# Shaping a minibinder for N-formylglutamate amidohydrolase

Let us begin with an arginine. It sits on a loop of our target, N-formylglutamate amidohydrolase from a Chloroflexota bacterium, and acidic side chains from our 75-residue binder gather around it. Every structure and binding effect here is inferred by computation, not observed in an experiment.

Here is the target, possibly one domain of the enzyme: MRVTGNAESSLVFTAPHSVRALRATEEWRADYGTGGLAECLAEAMGGLAVTAWGRQTGNANRDLEAGPFKVELERRLRPGTLVVDLHGMRDEWGPDLIIGLGPSSDDRSRKLAAALRACGLAVALGPPFDACHPGTITAFVQRSGGCALQIEVASRRRRPRTVPEPAAELGAALLKALR

And the starting binder, our current lead: MSLEEIVKELDKIFKKLKDKSNEEIIEYIEKNYDDEFVDYAEVYVELGFKELAGEFSLEEVVEEFKDYKEFLRNN

Here is the predicted structure of the unmutated complex.
Amino acid sequence: MRVTGNAESSLVFTAPHSVRALRATEEWRADYGTGGLAECLAEAMGGLAVTAWGRQTGNANRDLEAGPFKVELERRLRPGTLVVDLHGMRDEWGPDLIIGLGPSSDDRSRKLAAALRACGLAVALGPPFDACHPGTITAFVQRSGGCALQIEVASRRRRPRTVPEPAAELGAALLKALR
Amino acid sequence: MSLEEIVKELDKIFKKLKDKSNEEIIEYIEKNYDDEFVDYAEVYVELGFKELAGEFSLEEVVEEFKDYKEFLRNN
């Protein structure tokens, strides 16, 4: 686990699937680019990034028991904390972003979701990827008294090395919605 | 391979396979390189947003690889 940015911030970007993980008996592919995106957003917003770094085991967005990712978030939760949980999805789902509001969204998370829907990208609300499973980071933060939402980002928007313009448009749109 | 040579090799692979997704490129790398090189490829992809934002130079990418190598050795 890697933690970067402003430790005092009430704005936290998470990327628990930024590197490969062993889940049960097989290795699962990463949500490529989500870790770097989280860190860039944190830098631009004066926030904190919490990202997977090194070989991972389990699934911090499914496992009910609080692992290191959830323990770190719980320790930082306070009134006004917002967690933006970044994940990747295949392009075949259709939209650029699918937003998961979780089981207990509030006005702050819904306002951010509305801003994301107005950002000029193709954005949908879940399901699919509604973040309502109790093992999701979104659900965990919400039941722990914080504010959260999940963002699934299409693969086509996470290719800064090869196709930089769609990746730059994603970054600009997210920052516009967050500011 | 030096860390600089790893970065240059990754640059060549991503340029050659520019019409492929990150997933497809990493799958190619898994089939043709050792597991350590795959670990660097994952970090290389993550640093792509930082480089796009103008935050990282080649020297800084090499420093990130050095830090990641130390992290893996100690964990």

That arginine is the target's R20. The binder's third helix runs past it, across the target's Y32 and a glycine-rich stretch, toward P160. We mutate binder positions, always building on the current lead.

## The arginines and their surroundings

We start with D to E at positions 35 and 67. D35 forms salt bridges with target R20 and R55, while D67, in helix 4, has no stable partner. The mutant's affinity is estimated to be far below the current lead's, so we set it aside. The binder docks differently, with E35 unpaired and E67 reaching R20. Charge is conserved, which suggests that side-chain length matters somewhere in this pair.

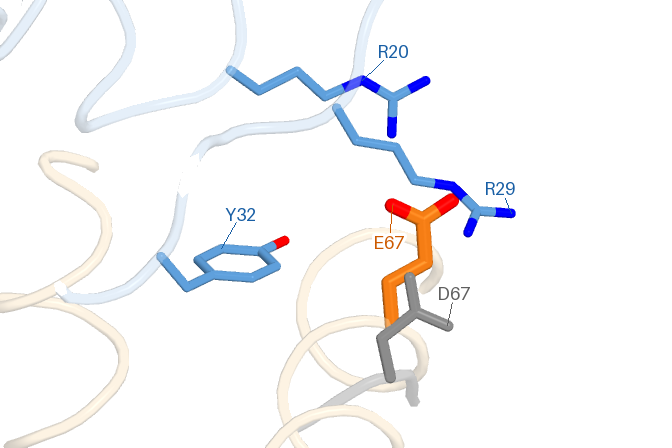
An overlay shows D to E at position 67 with target R20, R29 and Y32; in close-ups, old side chains are gray, new ones orange and target residues blue. In every panel, a dashed line is a polar contact in that particular model; only those that persist from model to model count as bonds in the text.

Now take D to I at position 35 and L to D at position 52. D35 has its arginines, and L52 rests against target P160, A167 and A168. In the model, this pair seems to strongly disfavor complex formation, and no reliable binding arrangement emerges. Either mutation could be responsible: one removes a charge from a charged site, and the other puts one on a nonpolar surface.

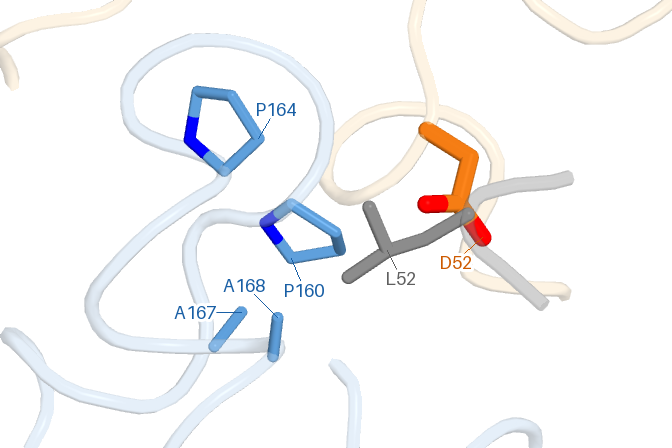
An overlay shows L to D at position 52 with target P160, P164, A167 and A168.

Next come I to Y at position 26, which touches target Y32 from helix 2, and V to E at position 38, which lies against target R20. They leave the binder's predicted hold looser than the current lead's. Y26 keeps Y32 and adds target R29. E38 still touches R20 but sits near the target's E27, so repulsion may contribute.

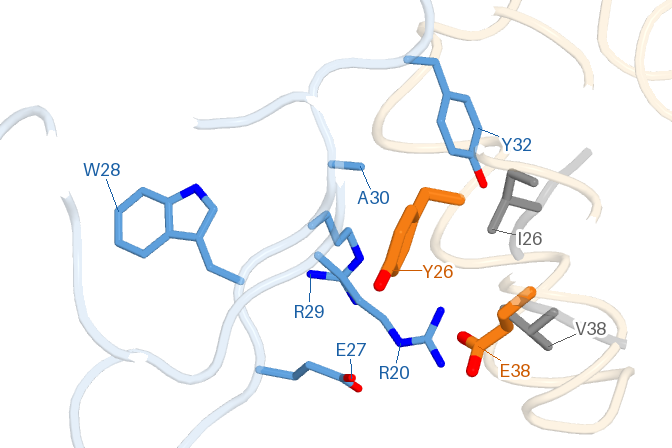
I to Y at position 26 and V to E at position 38 appear with target R20, E27, R29 and Y32.

Consider K to Y at position 50 with F to Y at position 71. K50 lies against target C40 and pairs with E39, despite the like charge of R2 nearby. F71 covers target W53 and G54. This mutant is predicted to be a much weaker binder, with no dependable placement. Losing the salt bridge could explain that, as could crowding by either tyrosine.

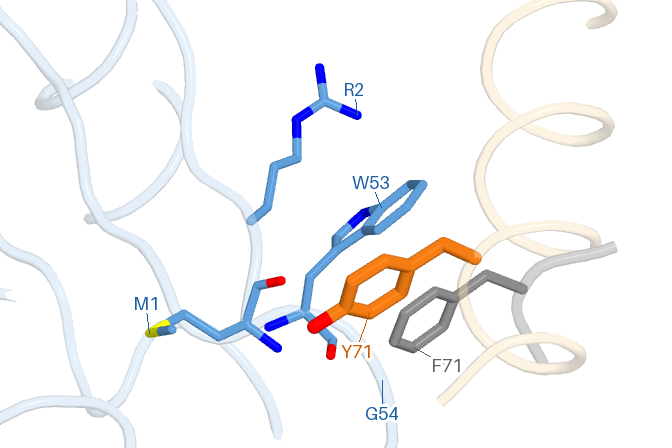
An overlay shows F to Y at position 71 with target M1, R2, W53 and G54.

## The central helix and its flanks

Here we have E to K at position 42 and E to P at position 46. E42 touches target V19, R20 and Y32, and binds R20 through both a salt bridge and a backbone hydrogen bond. E46 touches target S18 and hydrogen-bonds to the backbone from G33 through G36. The computed verdict is a large setback, and the complex cannot be placed with confidence. Lysine would face an arginine, and proline tends to break helices, so both are suspects.

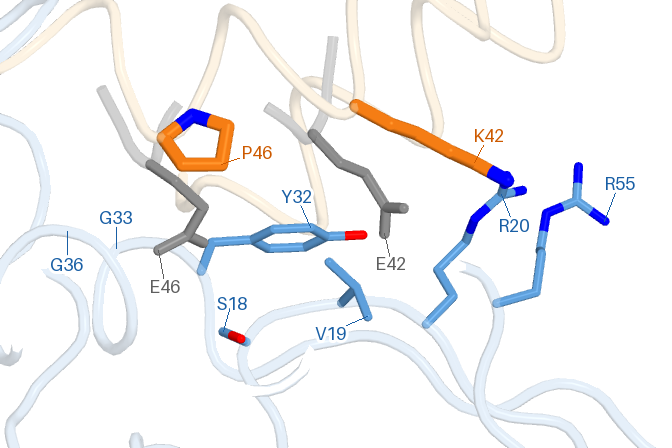
An overlay shows E to K at position 42 and E to P at position 46 with target R20, Y32, G33 and G36.

We turn to E to Y at position 30 and E to D at position 51. E30 pairs with target R20 and R29, near the like-charged E27, and E51 pairs with target R161. If we made these mutations, binding would be expected to suffer badly. The model finds no convincing arrangement, perhaps because one acid disappears and the other loses reach.

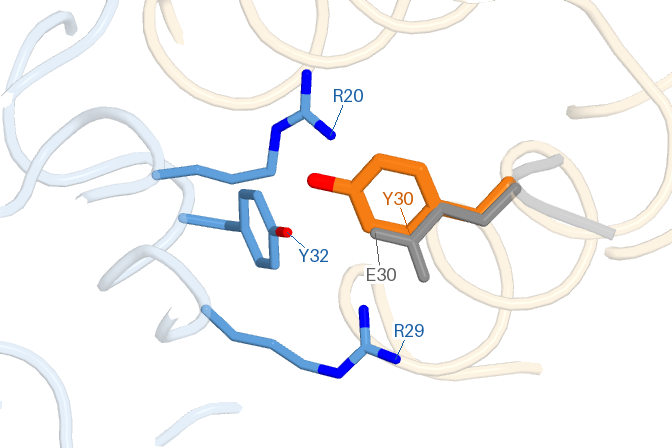
An overlay shows E to Y at position 30 with target R20, R29 and Y32.

Now pair E to K at position 46, the backbone-binding glutamate, with F to Y at position 49. F49 nestles among target G33, G36, L37, R158, P160 and A167. Estimated affinity falls far below the current lead's. The binder relocates: K46 makes a backbone hydrogen bond with target W53, and Y49 has no lasting contact. Plausibly, lysine cannot accept the original hydrogen bonds and the added hydroxyl suits the pocket poorly.

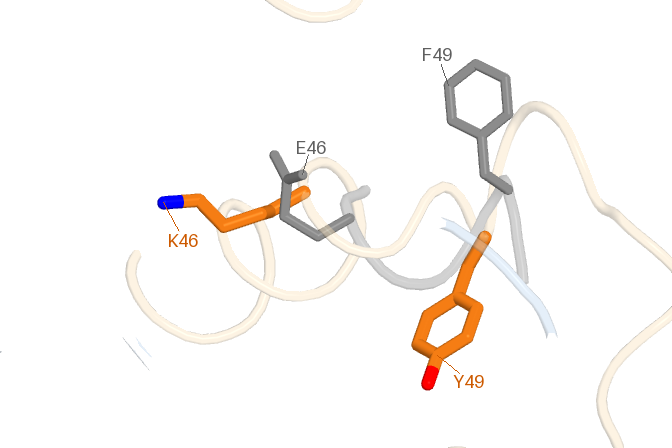
An overlay shows E to K at position 46 and F to Y at position 49, with no target residue near enough to draw.

What about E to R at position 27 and A to S at position 53? The binder's E27 only grazes target R29, and its A53 grazes target C40. Relative to the current lead, the pair appears in the model to sharply disfavor the complex. The docking changes, and neither new residue finds a steady partner. Such light contacts do not explain the size of the effect, though adding positive charge near R29 might hurt.

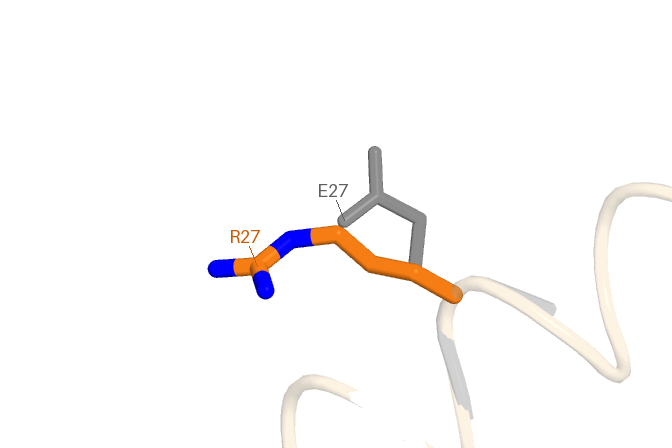
An overlay shows E to R at position 27, with no target residue within drawing range.

Take K to L at position 18 with E to V at position 46. K18, in a loop, touches target T162 and makes a backbone hydrogen bond with R159, while E46 binds the glycine-rich stretch. The modelled hold becomes much looser. L18 keeps the hydrogen bond but loses T162, and V46 merely touches target G36. I suspect the missing polar group at 46, although the mutations are not separated.

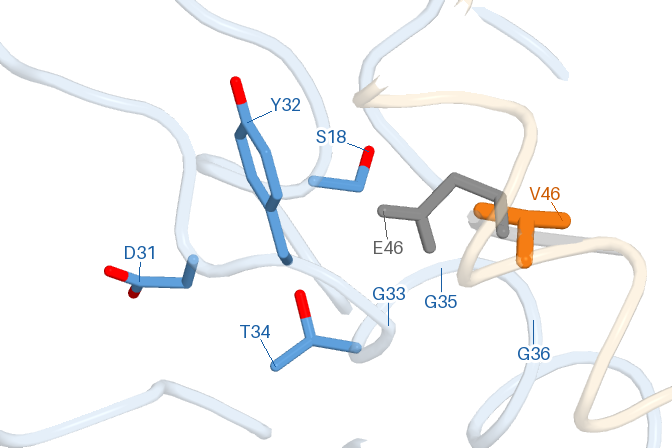
E to V at position 46 appears with target S18, Y32 and G33 through G36.

## The nonpolar contacts along helix 3

Here is a single mutation, L to I at position 52, against target P160, A167 and A168. The mutant is predicted to bind about as well as the current lead, which we keep. I52 retains those contacts and adds target P164. This patch apparently accepts either shape of aliphatic side chain.

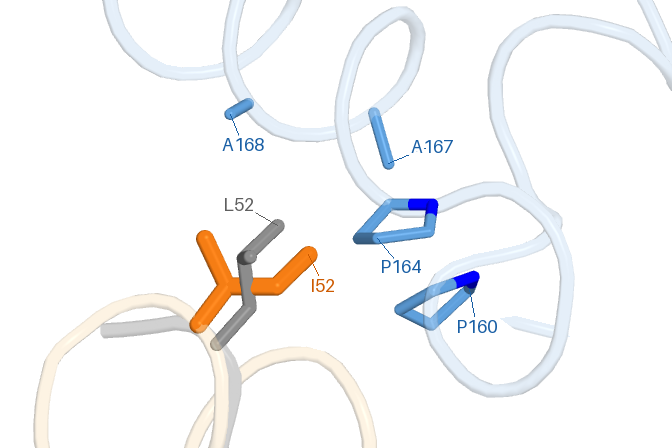
L to I at position 52 appears with target P160, P164, A167 and A168.

Next is E to I at position 42, beside target V19, R20 and Y32. In summary, the prediction is a major setback. The binder adopts another orientation, with I42 against target R161. Lost polar bonds, a branched shape, or both might be the cause.

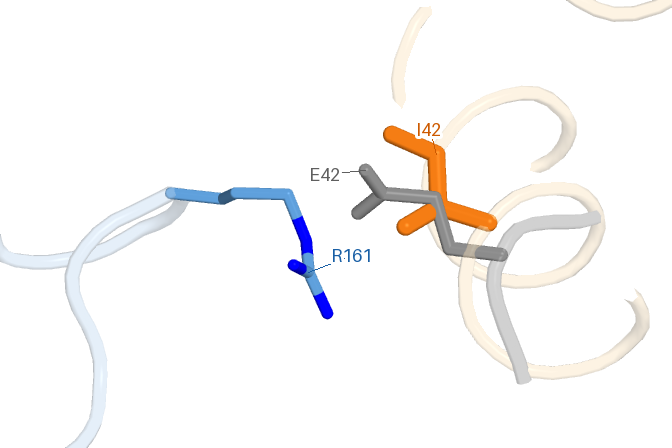
An overlay shows E to I at position 42 with target R161.

Compare E to M at that same position 42, together with Y to F at position 68, which lies on target W53 and G54. With these mutations, predicted binding would be about unchanged, so the current lead stays. M42 keeps V19, R20 and Y32 without the polar bonds, and F68 keeps W53. Unless F68 compensates, position 42 seems to need a long, unbranched side chain more than a negative charge.

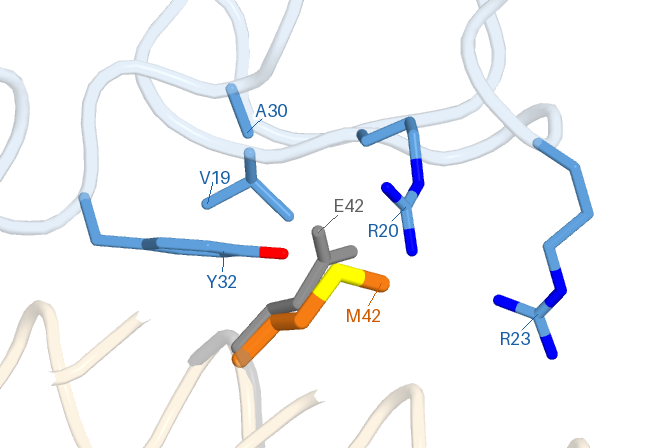
E to M at position 42 appears with target V19, R20, A30 and Y32.

Now we try V to L at position 43, which just brushes target W53, and V to M at position 45, which touches target Y32. Affinity is estimated to be higher, and this mutant becomes the current lead. L43 now presses against W53, and M45 stays on Y32. The binder's E23 and E30 lose salt bridges to target R158 and R20, respectively. Fuller packing against the aromatic rings may outweigh that, but we cannot credit either mutation alone.

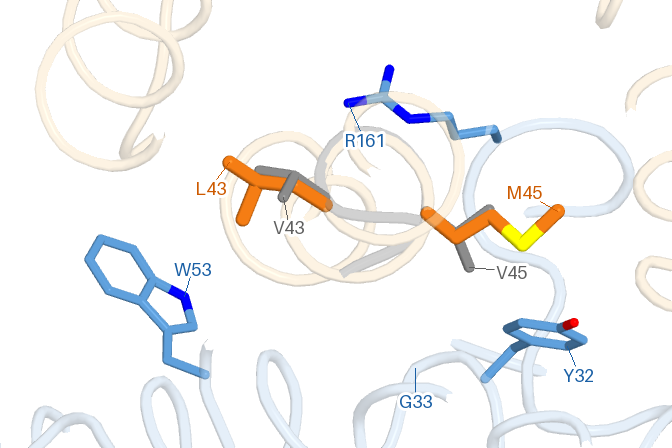
V to L at position 43 and V to M at position 45 appear with target Y32, G33, W53 and R161.

## The glycine-rich stretch and neighboring pockets

We return to E46, hydrogen-bonded to the target backbone from G33 through G36, with E to S at position 46. In the model this seems to favor complex formation, and we carry it forward. S46 bonds only to G36, and the binder's E42 loses its salt bridge with target R20. The contacts alone do not explain the gain. Serine may keep a useful hydrogen bond without the cost of burying a charge, something proline, lysine and valine do not offer together.

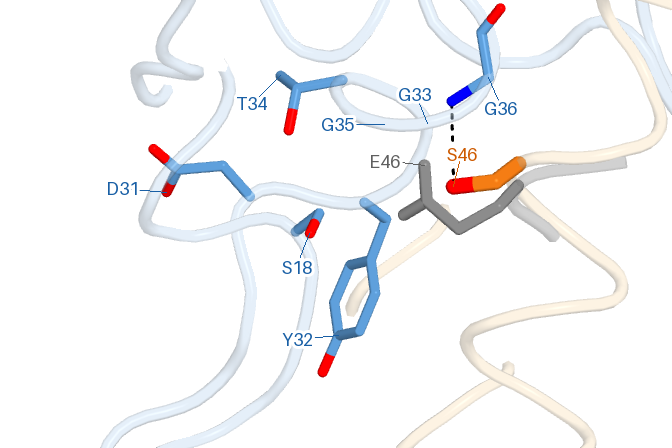
E to S at position 46 appears with target S18, Y32 and G33 through G36.

Next we combine M to I at position 45, on target Y32, with A to L at position 53, which currently has no stable contact. The predicted hold is tighter, so both mutations join the current lead. I45 stays on Y32, while L53 reaches target C40 and G171. The binder's N22 and E23 also regain Y32. Leucine plausibly fills space that alanine left empty, though isoleucine may share the credit.

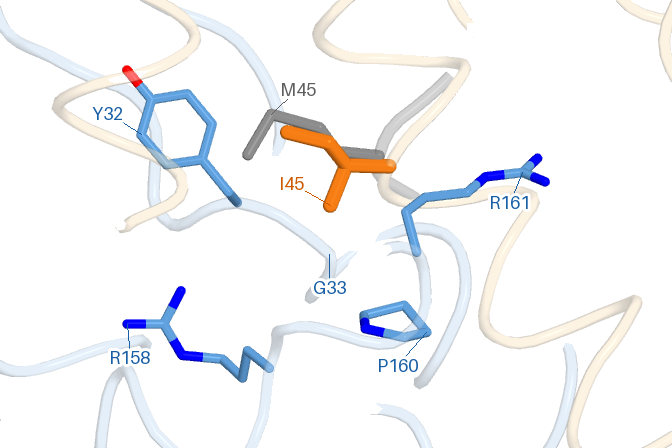
M to I at position 45 appears with target Y32, G33, R158, P160 and R161.

Consider F to Y at positions 14 and 49. F14, in helix 1, touches target R161 and T162, and F49 sits among target G33, L37, R158, P160, A167 and L170. This mutant is computed to be a weaker binder than the current lead. Y14 keeps its contacts. Y49 gains a hydrogen bond to the target's R157 backbone but loses L170. Both mutants carrying Y49 fare worse, suggesting a preference for phenylalanine, although neither isolates it.

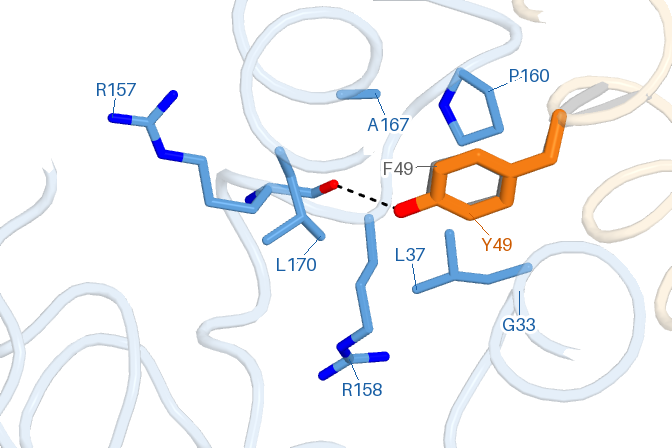
F to Y at position 49 appears with target L37, R157, P160, A167 and L170.

## The whole interface

Our best design carries L43, I45, S46 and L53. It is predicted to bind far better than the start, with a confidently modelled interface.

Its sequence is: MSLEEIVKELDKIFKKLKDKSNEEIIEYIEKNYDDEFVDYAELYISLGFKELLGEFSLEEVVEEFKDYKEFLRNN

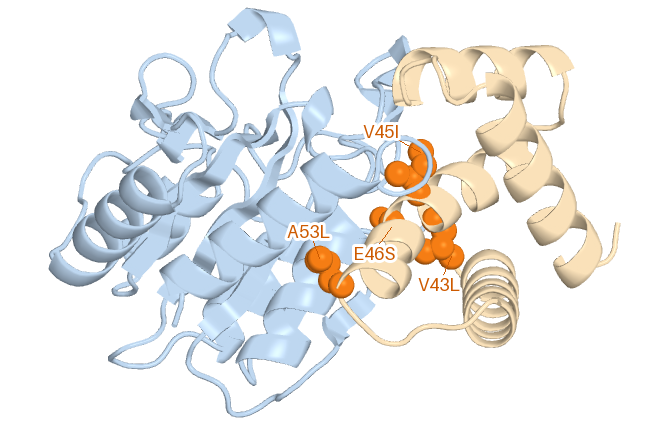
The final complex shows the target in pale blue, the binder in pale orange and side chains that differ from the start as orange spheres.

So what does this target want? The predictions favor an interface carried by helix 3, with a small hydrogen-bonding serine at 46 facing target G36. Around it they favor nonpolar side chains: isoleucine at 45 on target Y32, phenylalanine at 49 between L37 and P160, leucine or isoleucine at 52 on A167 and A168, and leucine at 53 on C40. Position 42 takes glutamate or, apparently, methionine. L43 comes along with an improvement, but its contact with target W53 does not persist.

At the edges, the favored design keeps D35 and D39 for target R20 and R55, E30 for R29, E51 for R161, K50 for E39, and aromatics at 68 and 71 for W53.

The clearest thing to avoid is isoleucine at 42. The paired mutants also caution against lysine there, proline, lysine or valine at 46, tyrosine at 49, aspartate at 52, and disturbing the acids that face the target's arginines.